Edits to a nanobody against a Streptomyces SCP domain-containing protein

Target, an SCP domain-containing protein from Streptomyces: MLLAFLSCAPPARAGRPASSSPAGGDAVVAGLNQLRAGAGCAAVRLRASLRRAAQGHSSDMAAHRHLTHTGTDGSAPQDRMRTAGYRPVATGEVIEVGPAGADAAVAEWMAGPPHRAILLTCRYTDAGVGRTDSPDGAWWTLDLASRGCRPPSAGNCRTEKRRCACGAGGRRDG

Starting nanobody (VHH): DVQLQESGGGLVQAGGSLRLSCAASGSISSFYTVGWWRQAPGKEREFVARISKYGMIELADSVKGRFTISIDSAENTLALQMNRLKPEDTAVYYCFALEGRLYWGQGTQVTVSS

Predicted structure:
Amino acid sequence: MLLAFLSCAPPARAGRPASSSPAGGDAVVAGLNQLRAGAGCAAVRLRASLRRAAQGHSSDMAAHRHLTHTGTDGSAPQDRMRTAGYRPVATGEVIEVGPAGADAAVAEWMAGPPHRAILLTCRYTDAGVGRTDSPDGAWWTLDLASRGCRPPSAGNCRTEKRRCACGAGGRRDG
Amino acid sequence: DVQLQESGGGLVQAGGSLRLSCAASGSISSFYTVGWWRQAPGKEREFVARISKYGMIELADSVKGRFTISIDSAENTLALQMNRLKPEDTAVYYCFALEGRLYWGQGTQVTVSS
């Protein structure tokens, strides 16, 4: 009697990418957004471009065993964000090595006043998380940013009903 | 350059206690994070405990309730108090410090006999 055939799980979670650690990134942003709500800030959204920037930096730090905001190519956080296709008008970055999980990483950043100030800056609207495991522990990067509204063409702004930066009729600025 | 030196390892029976110490060449309370990792024979190095300069403490689930980490600023040492030791705690214990770079001690052997 071979009844074990019915226990086949569906394919592994189809959304798991091989290169990044989305489980860690989702949990970081979930924990961060609870803290931001308590501080009166809007939630941030995960962005694929910011995840690429943060993941690249985590891997860079892990490979060179140096916890620093400056990439080995001389890049600052905003440079990496731009290279990944995100055009920020405001940026913040927090980094850490050691924490085994997302809750521990967020708790570490919240315990430090400079890091806490970054996490609780209400202006940020988007986030990306990187994690690279190494014998030294997990290397974490959390990138936070916001971008300006990109106006439509002048014709679209003046002749179309849709708005971006042409007028603040909605709650976009509020 | 930071130098770290562990002490306090040894042989102890299961259920016993040990206190590890780590001395640092710089002010240990000024490092961003200090803590302990361990490596059992044939296994990957694993996290044990850490304490940040802001007072945040993290312990591995396997040691919660049994191990305590602390900084003695007067002695300039990091301590790991290990209670209710189990054979599974047998490992070389490494002190680490993070300040821009990661620094590691040479390790001290802890052996817990059943």

The site on the target included a helical stretch from A104 to H115, strand residues E96, V97, G98 and W139, and loops carrying R65 to L67, P99 and P135 to G137. Residues were numbered sequentially along each chain, without an antibody numbering scheme. All structures and effects described here came from computational prediction, and none was measured. The starting nanobody, which served as the first running best, had no reliable predicted placement on the target.

Trial 1. The binder edits Y54M in CDR2 and G100P and R101M in CDR3 together ranked lower than the start. They removed an aromatic ring, stiffened the CDR3 backbone and took away a positive charge. Neither design was reliably placed, so contacts could not explain the difference, and the start remained the running best.

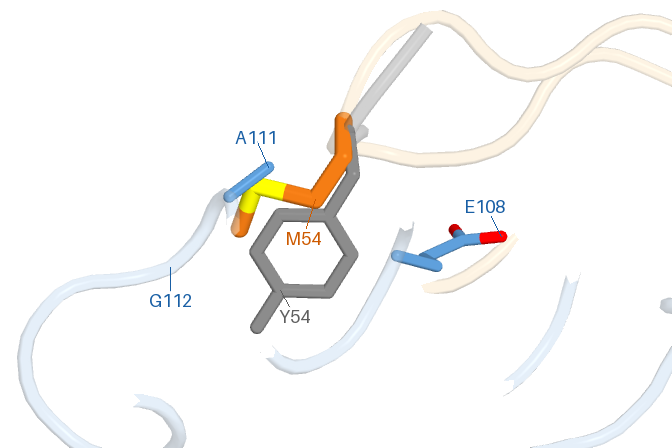
Y54M near target E108, A111 and G112, with the old binder laid onto the new pose; in the close-ups the old side chain is gray, the new one orange and the target's residues blue. Each close-up shows one of several predicted models, with close polar atoms joined by dashes; a bond that most other predictions lack is treated as absent in the text.

Trial 2. Y32F in CDR1, combined with R50H and E58D in CDR2, was expected to hurt binding. Position 32 lost its hydroxyl, position 50 became shorter and mostly uncharged, and position 58 stayed acidic on a shorter side chain. The placement remained uncertain, leaving no contacts to interpret, and the edits were dropped.

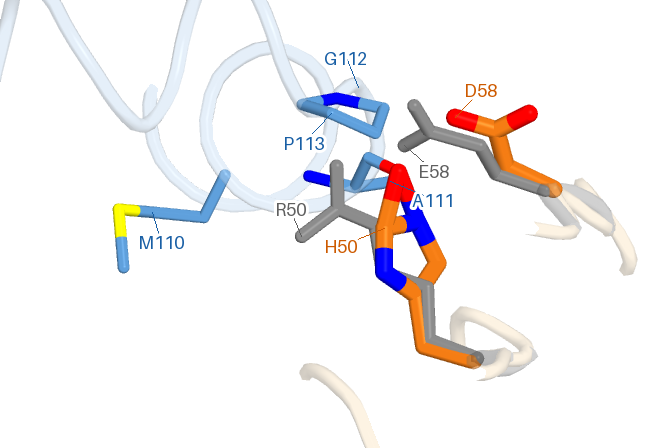
R50H and E58D near target M110, A111, G112 and P113, with the old binder laid onto the new pose.

Trial 3. With R101H alone in CDR3, predicted binding was reduced. Histidine offered less reach and less positive charge than arginine, but without a dependable model of either complex the cause was unknown. The start stayed in place.

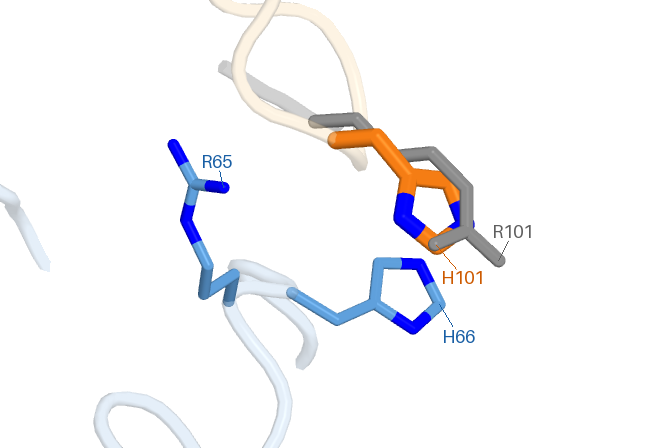
R101H beside target R65 and H66.

Trial 4. E58Q in CDR2 made the modelled interaction much stronger. The nanobody now took up a well-defined position, in which Q58 hydrogen-bonded to the backbone of target A104 and to target E108. Glutamine is about the size of glutamate, but it is neutral and its amide can donate hydrogen bonds. The edit probably relieved repulsion from the acidic E108 while supplying a donor for nearby oxygens. This design became the running best.

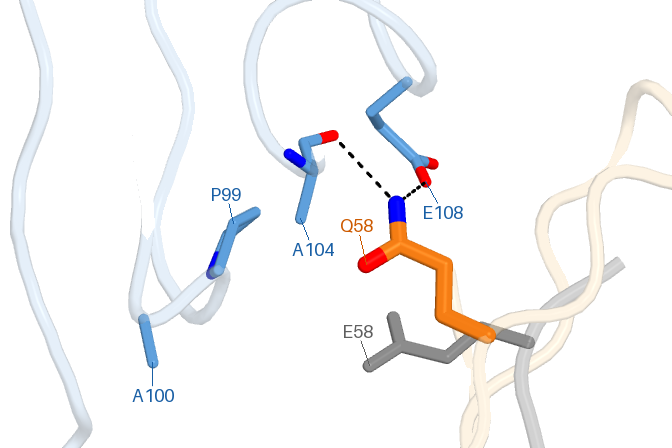
E58Q with target P99, A100, A104 and E108.

Trial 5. L102V in CDR3 improved predicted binding. The leucine had rested against target D136 and W139, and the valine kept those contacts while also touching target R65. Elsewhere, binder Y32 left target L67 and E96, including a hydrogen bond to E96, to lie against E108 and hydrogen-bond to H115. Framework residue W37 of the binder also met target G98. The more compact valine may have let the nanobody settle differently, so the benefit need not have been local. The edit was carried forward.

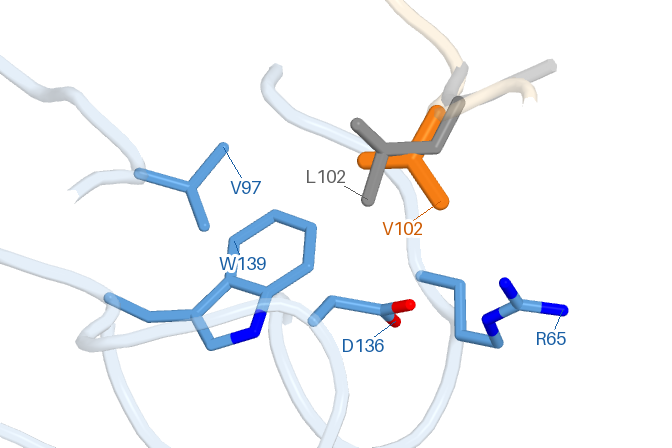
L102V with target R65, V97, D136 and W139.

Trial 6. After S52T in CDR2, predicted binding was far weaker. The serine had only grazed target E108, yet with threonine the nanobody could no longer be placed reliably. So light a contact did not explain the size of the loss, although the added methyl group may have crowded the interface or disturbed the loop. S52 was retained.

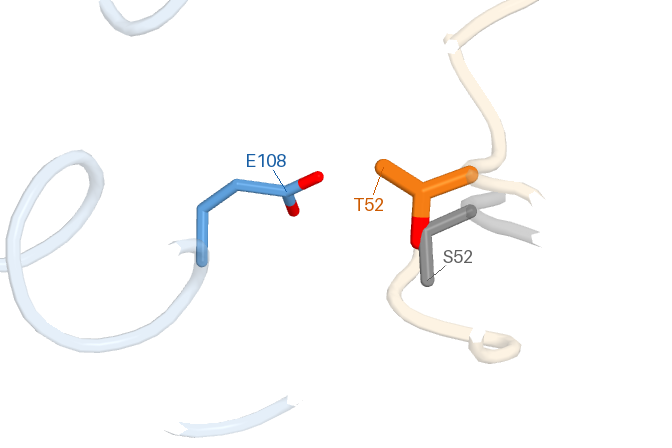
S52T next to target E108.

Trial 7. Y32I in CDR1, together with F96A and V102A in CDR3, ranked far lower than the running best. Binder Y32 had lain against target E108 and H115 and hydrogen-bonded to H115, binder F96 had brushed target D136, and binder V102 had touched target R65, D136 and W139. With smaller, nonaromatic side chains at all these positions, the model lost its defined placement. Reduced contact surface was a plausible cause, but no single edit could be blamed, and all were discarded.

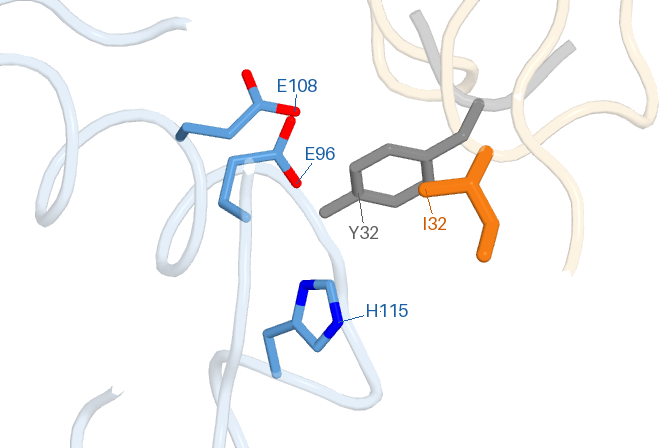
Y32I with target E96, E108 and H115.

Trial 8. The combination of M56L in CDR2 with G100E and R101Y in CDR3 strengthened the modelled interaction. L56 kept the methionine's contacts with target A107 and A111, a small nonpolar patch suited to leucine, but no longer touched target E108. E100 preserved the glycine's backbone-to-backbone hydrogen bond with target L67. Y101 lay against target H66 as the arginine had, while giving up a hydrogen bond to the backbone of target H64. The new hydrogen bonds appeared elsewhere, from binder R45 to the backbone of target P135 and from binder R50 to that of target V97. This suggested a better overall fit, though the credit could not be divided among the edits. All three entered the running best.

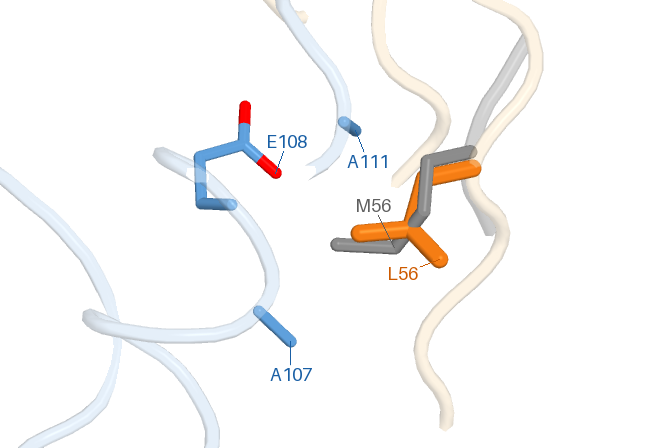
M56L with target A107, E108 and A111.

Trial 9. R50V in CDR2 greatly reduced predicted binding. The arginine had formed salt bridges with target E96 and E108, hydrogen-bonded to the backbones of target V97 and A104, and pressed against target P99 and E108. The short, uncharged valine made no lasting contact, and the nanobody shifted. Binder L56 and Q58 picked up contacts with target E108, but these did not compensate. Arginine's length, charge and spread of hydrogen-bond donors appeared well matched to this acidic region, and R50 was kept.

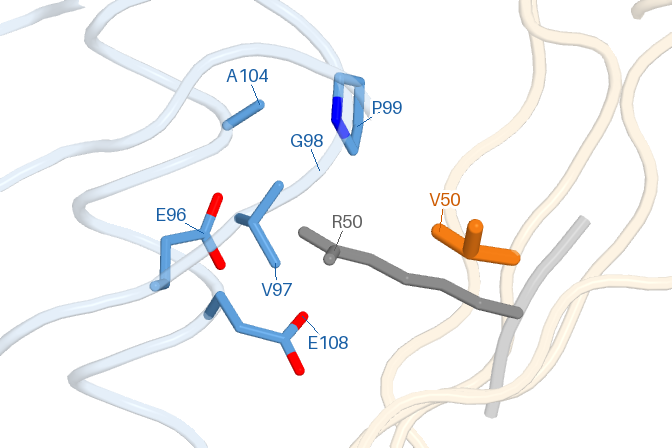
R50V with target E96, V97, G98, P99, A104 and E108.

Trial 10. Predicted binding was weaker with Y32S in CDR1. The tyrosine had lain against target E108 and H115, hydrogen-bonding to the backbone of E108 and to H115, whereas the serine held no consistent contact. Binder F47 also lost target P99, and binder R50 lost its hydrogen bond to A104 and its close packing with E108. Binder L56 and Q58 again gained contacts with target E108. A hydroxyl alone seemed insufficient without the ring to give it reach and surface, and Y32 stayed.

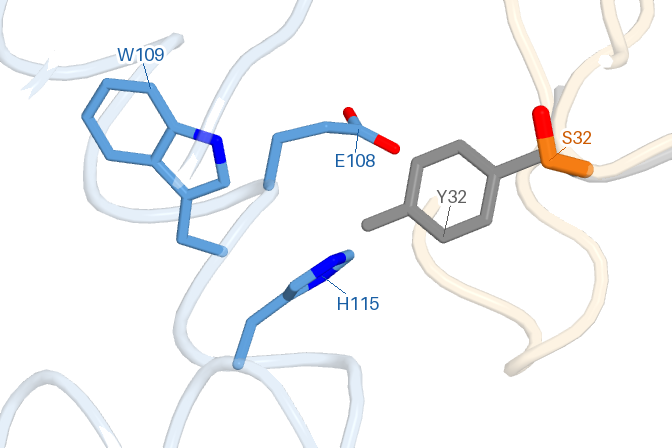
Y32S with target E108, W109 and H115.

Trial 11. R50K and Y54E in CDR2, with Y101I in CDR3, made the modelled interaction much weaker. The new design had no dependable placement. Lysine kept the charge at position 50 but lacked the broad guanidinium group that had linked the target's acids and backbone. Glutamate replaced a ring that had covered target A111, G112 and P113, and isoleucine replaced the ring against target H66. Any of these could have contributed, so the trial did not show whether lysine alone would be tolerated. The running best was unchanged.

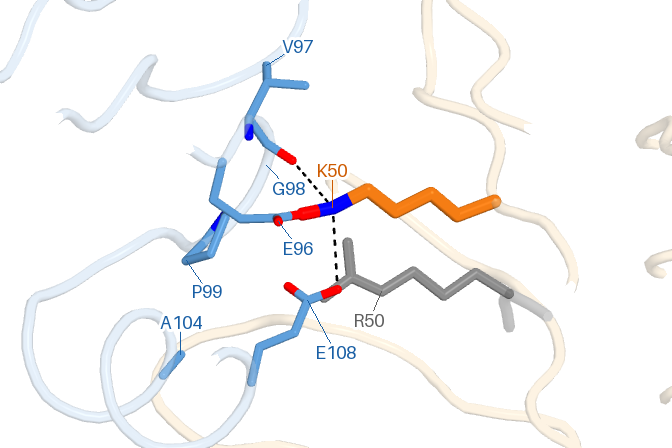
R50K with target E96, V97, G98, P99, A104 and E108.

Trial 12. Y32F, L56K and V102L, one edit in each CDR, together ranked far lower. F32 still touched target H115 but, lacking the hydroxyl, lost the tyrosine's hydrogen bonds, along with its contact with target E108. K56 still lay against target A107 and A111, now bringing a charge to that nonpolar patch. L102 touched target D136 and W139 as the valine had. In the binder's framework, W37 moved from target G98 to D136, R45 lost its bond to P135, and F47 left P99, while Q58 in CDR2 gained a hydrogen bond to target E108. The result agreed with the earlier preference for valine at 102, but the individual effects were not separable. None of the edits was kept.

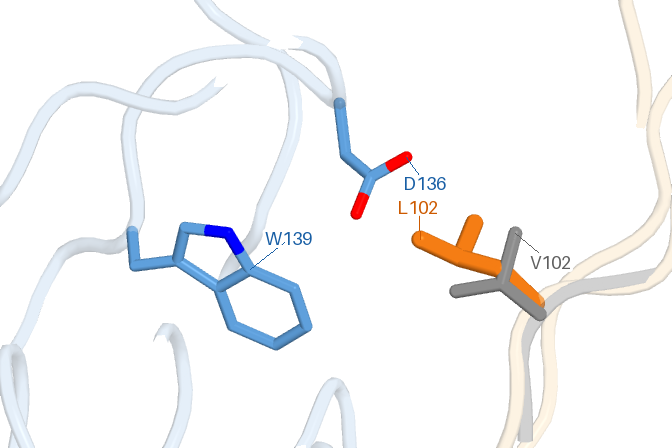
V102L with target D136 and W139, with the old binder laid onto the new pose.

Trial 13. Q58E in CDR2, with Y101R and V102I in CDR3, was expected to hurt binding severely. E58 lost the glutamine's contact and backbone hydrogen bond with target A104 and touched target P99 instead. R101 added hydrogen bonds to target H66 and the H64 backbone, and I102 added a contact with target V97. However, binder R45 and R50 lost their bonds to the backbones of target P135 and V97, respectively. Binder W37 again traded target G98 for D136, and binder L56 reached target E108. Given trial 4, the restored negative charge at 58 was a likely contributor, though it was not isolated here. The edits were set aside.

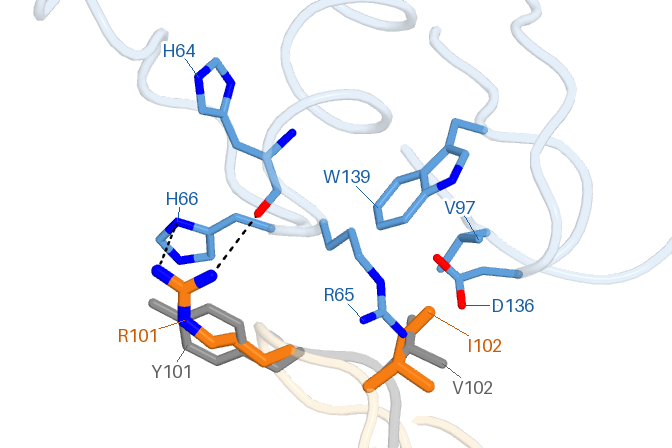
V102I and Y101R with target H64, R65, H66, V97, D136 and W139.

Trial 14. E99A in CDR3 left predicted binding essentially unchanged. Glutamate and alanine both made only glancing contact with target L67, which suggested that the acidic side chain contributed little. The running best kept E99.

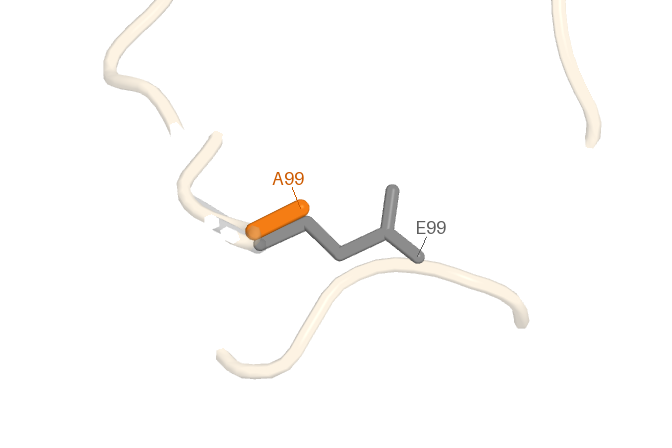
E99A, with no target residue close enough to be drawn.

Trial 15. With L56I in CDR2, predicted binding was much weaker. Leucine had spanned target A107 and A111, whereas isoleucine reached only A111. Binder R45 and R50 also lost their hydrogen bonds to the backbones of target P135 and A104, respectively. The two side chains share size and nonpolar character, so shape was the likely cause: isoleucine branches closer to the backbone and may have sat poorly against the helix. L56 was retained.

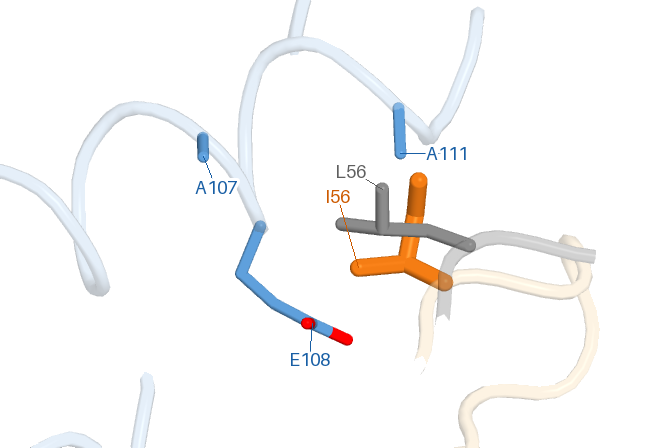
L56I with target A107, E108 and A111.

The best design overall was the one from trial 8, carrying M56L, E58Q, G100E, R101Y and L102V. It ranked far higher than the start, and its interface was predicted with confidence.

Final nanobody: DVQLQESGGGLVQAGGSLRLSCAASGSISSFYTVGWWRQAPGKEREFVARISKYGLIQLADSVKGRFTISIDSAENTLALQMNRLKPEDTAVYYCFALEEYVYWGQGTQVTVSS

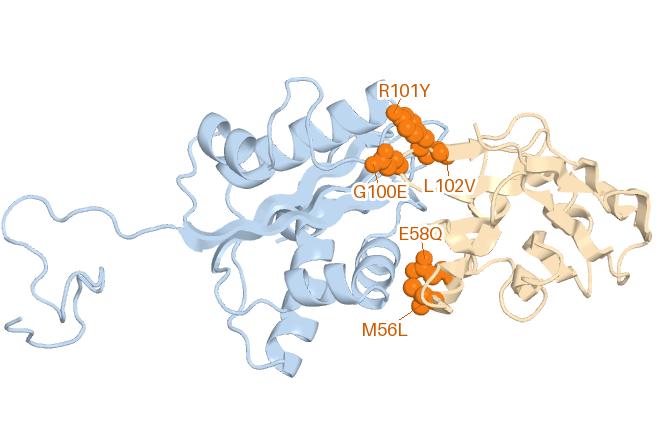
The whole final complex, with the target pale blue, the binder pale orange and the side chains that differ from the start as orange spheres.

Against this target, the predictions favored a CDR2 matched to the acidic region and the adjoining helix. That meant arginine at binder position 50 to bridge target E96 and E108, neutral glutamine at 58 to hydrogen-bond to the A104 backbone, leucine at 56 across A107 and A111, and a small serine at 52. In CDR1 they favored tyrosine at 32, with both ring and hydroxyl engaging target E108 and H115. In CDR3 they favored a compact valine at 102 against target D136 and W139.

Other binder contacts in the final model were never tested singly. Y54 covered target A111 to P113, T33 hydrogen-bonded to target E108, L98 touched target L67 and V97, E100 paired with the target L67 backbone, and Y101 lay against target H66. The binder's framework took part as well, with W37 against target G98 and G137, R45 bonded to the P135 backbone, F47 against P99, and W104 hydrogen-bonded to D136.

The predictions argued against an acid at binder position 58, short side chains at 32 or 50, and leucine at 102. They also disfavored the seemingly mild changes to threonine at 52 and isoleucine at 56, whereas position 99 tolerated alanine. Added contacts did not guarantee a higher rank, and the favored design was the one that kept R50's hydrogen bonds and the framework contacts together.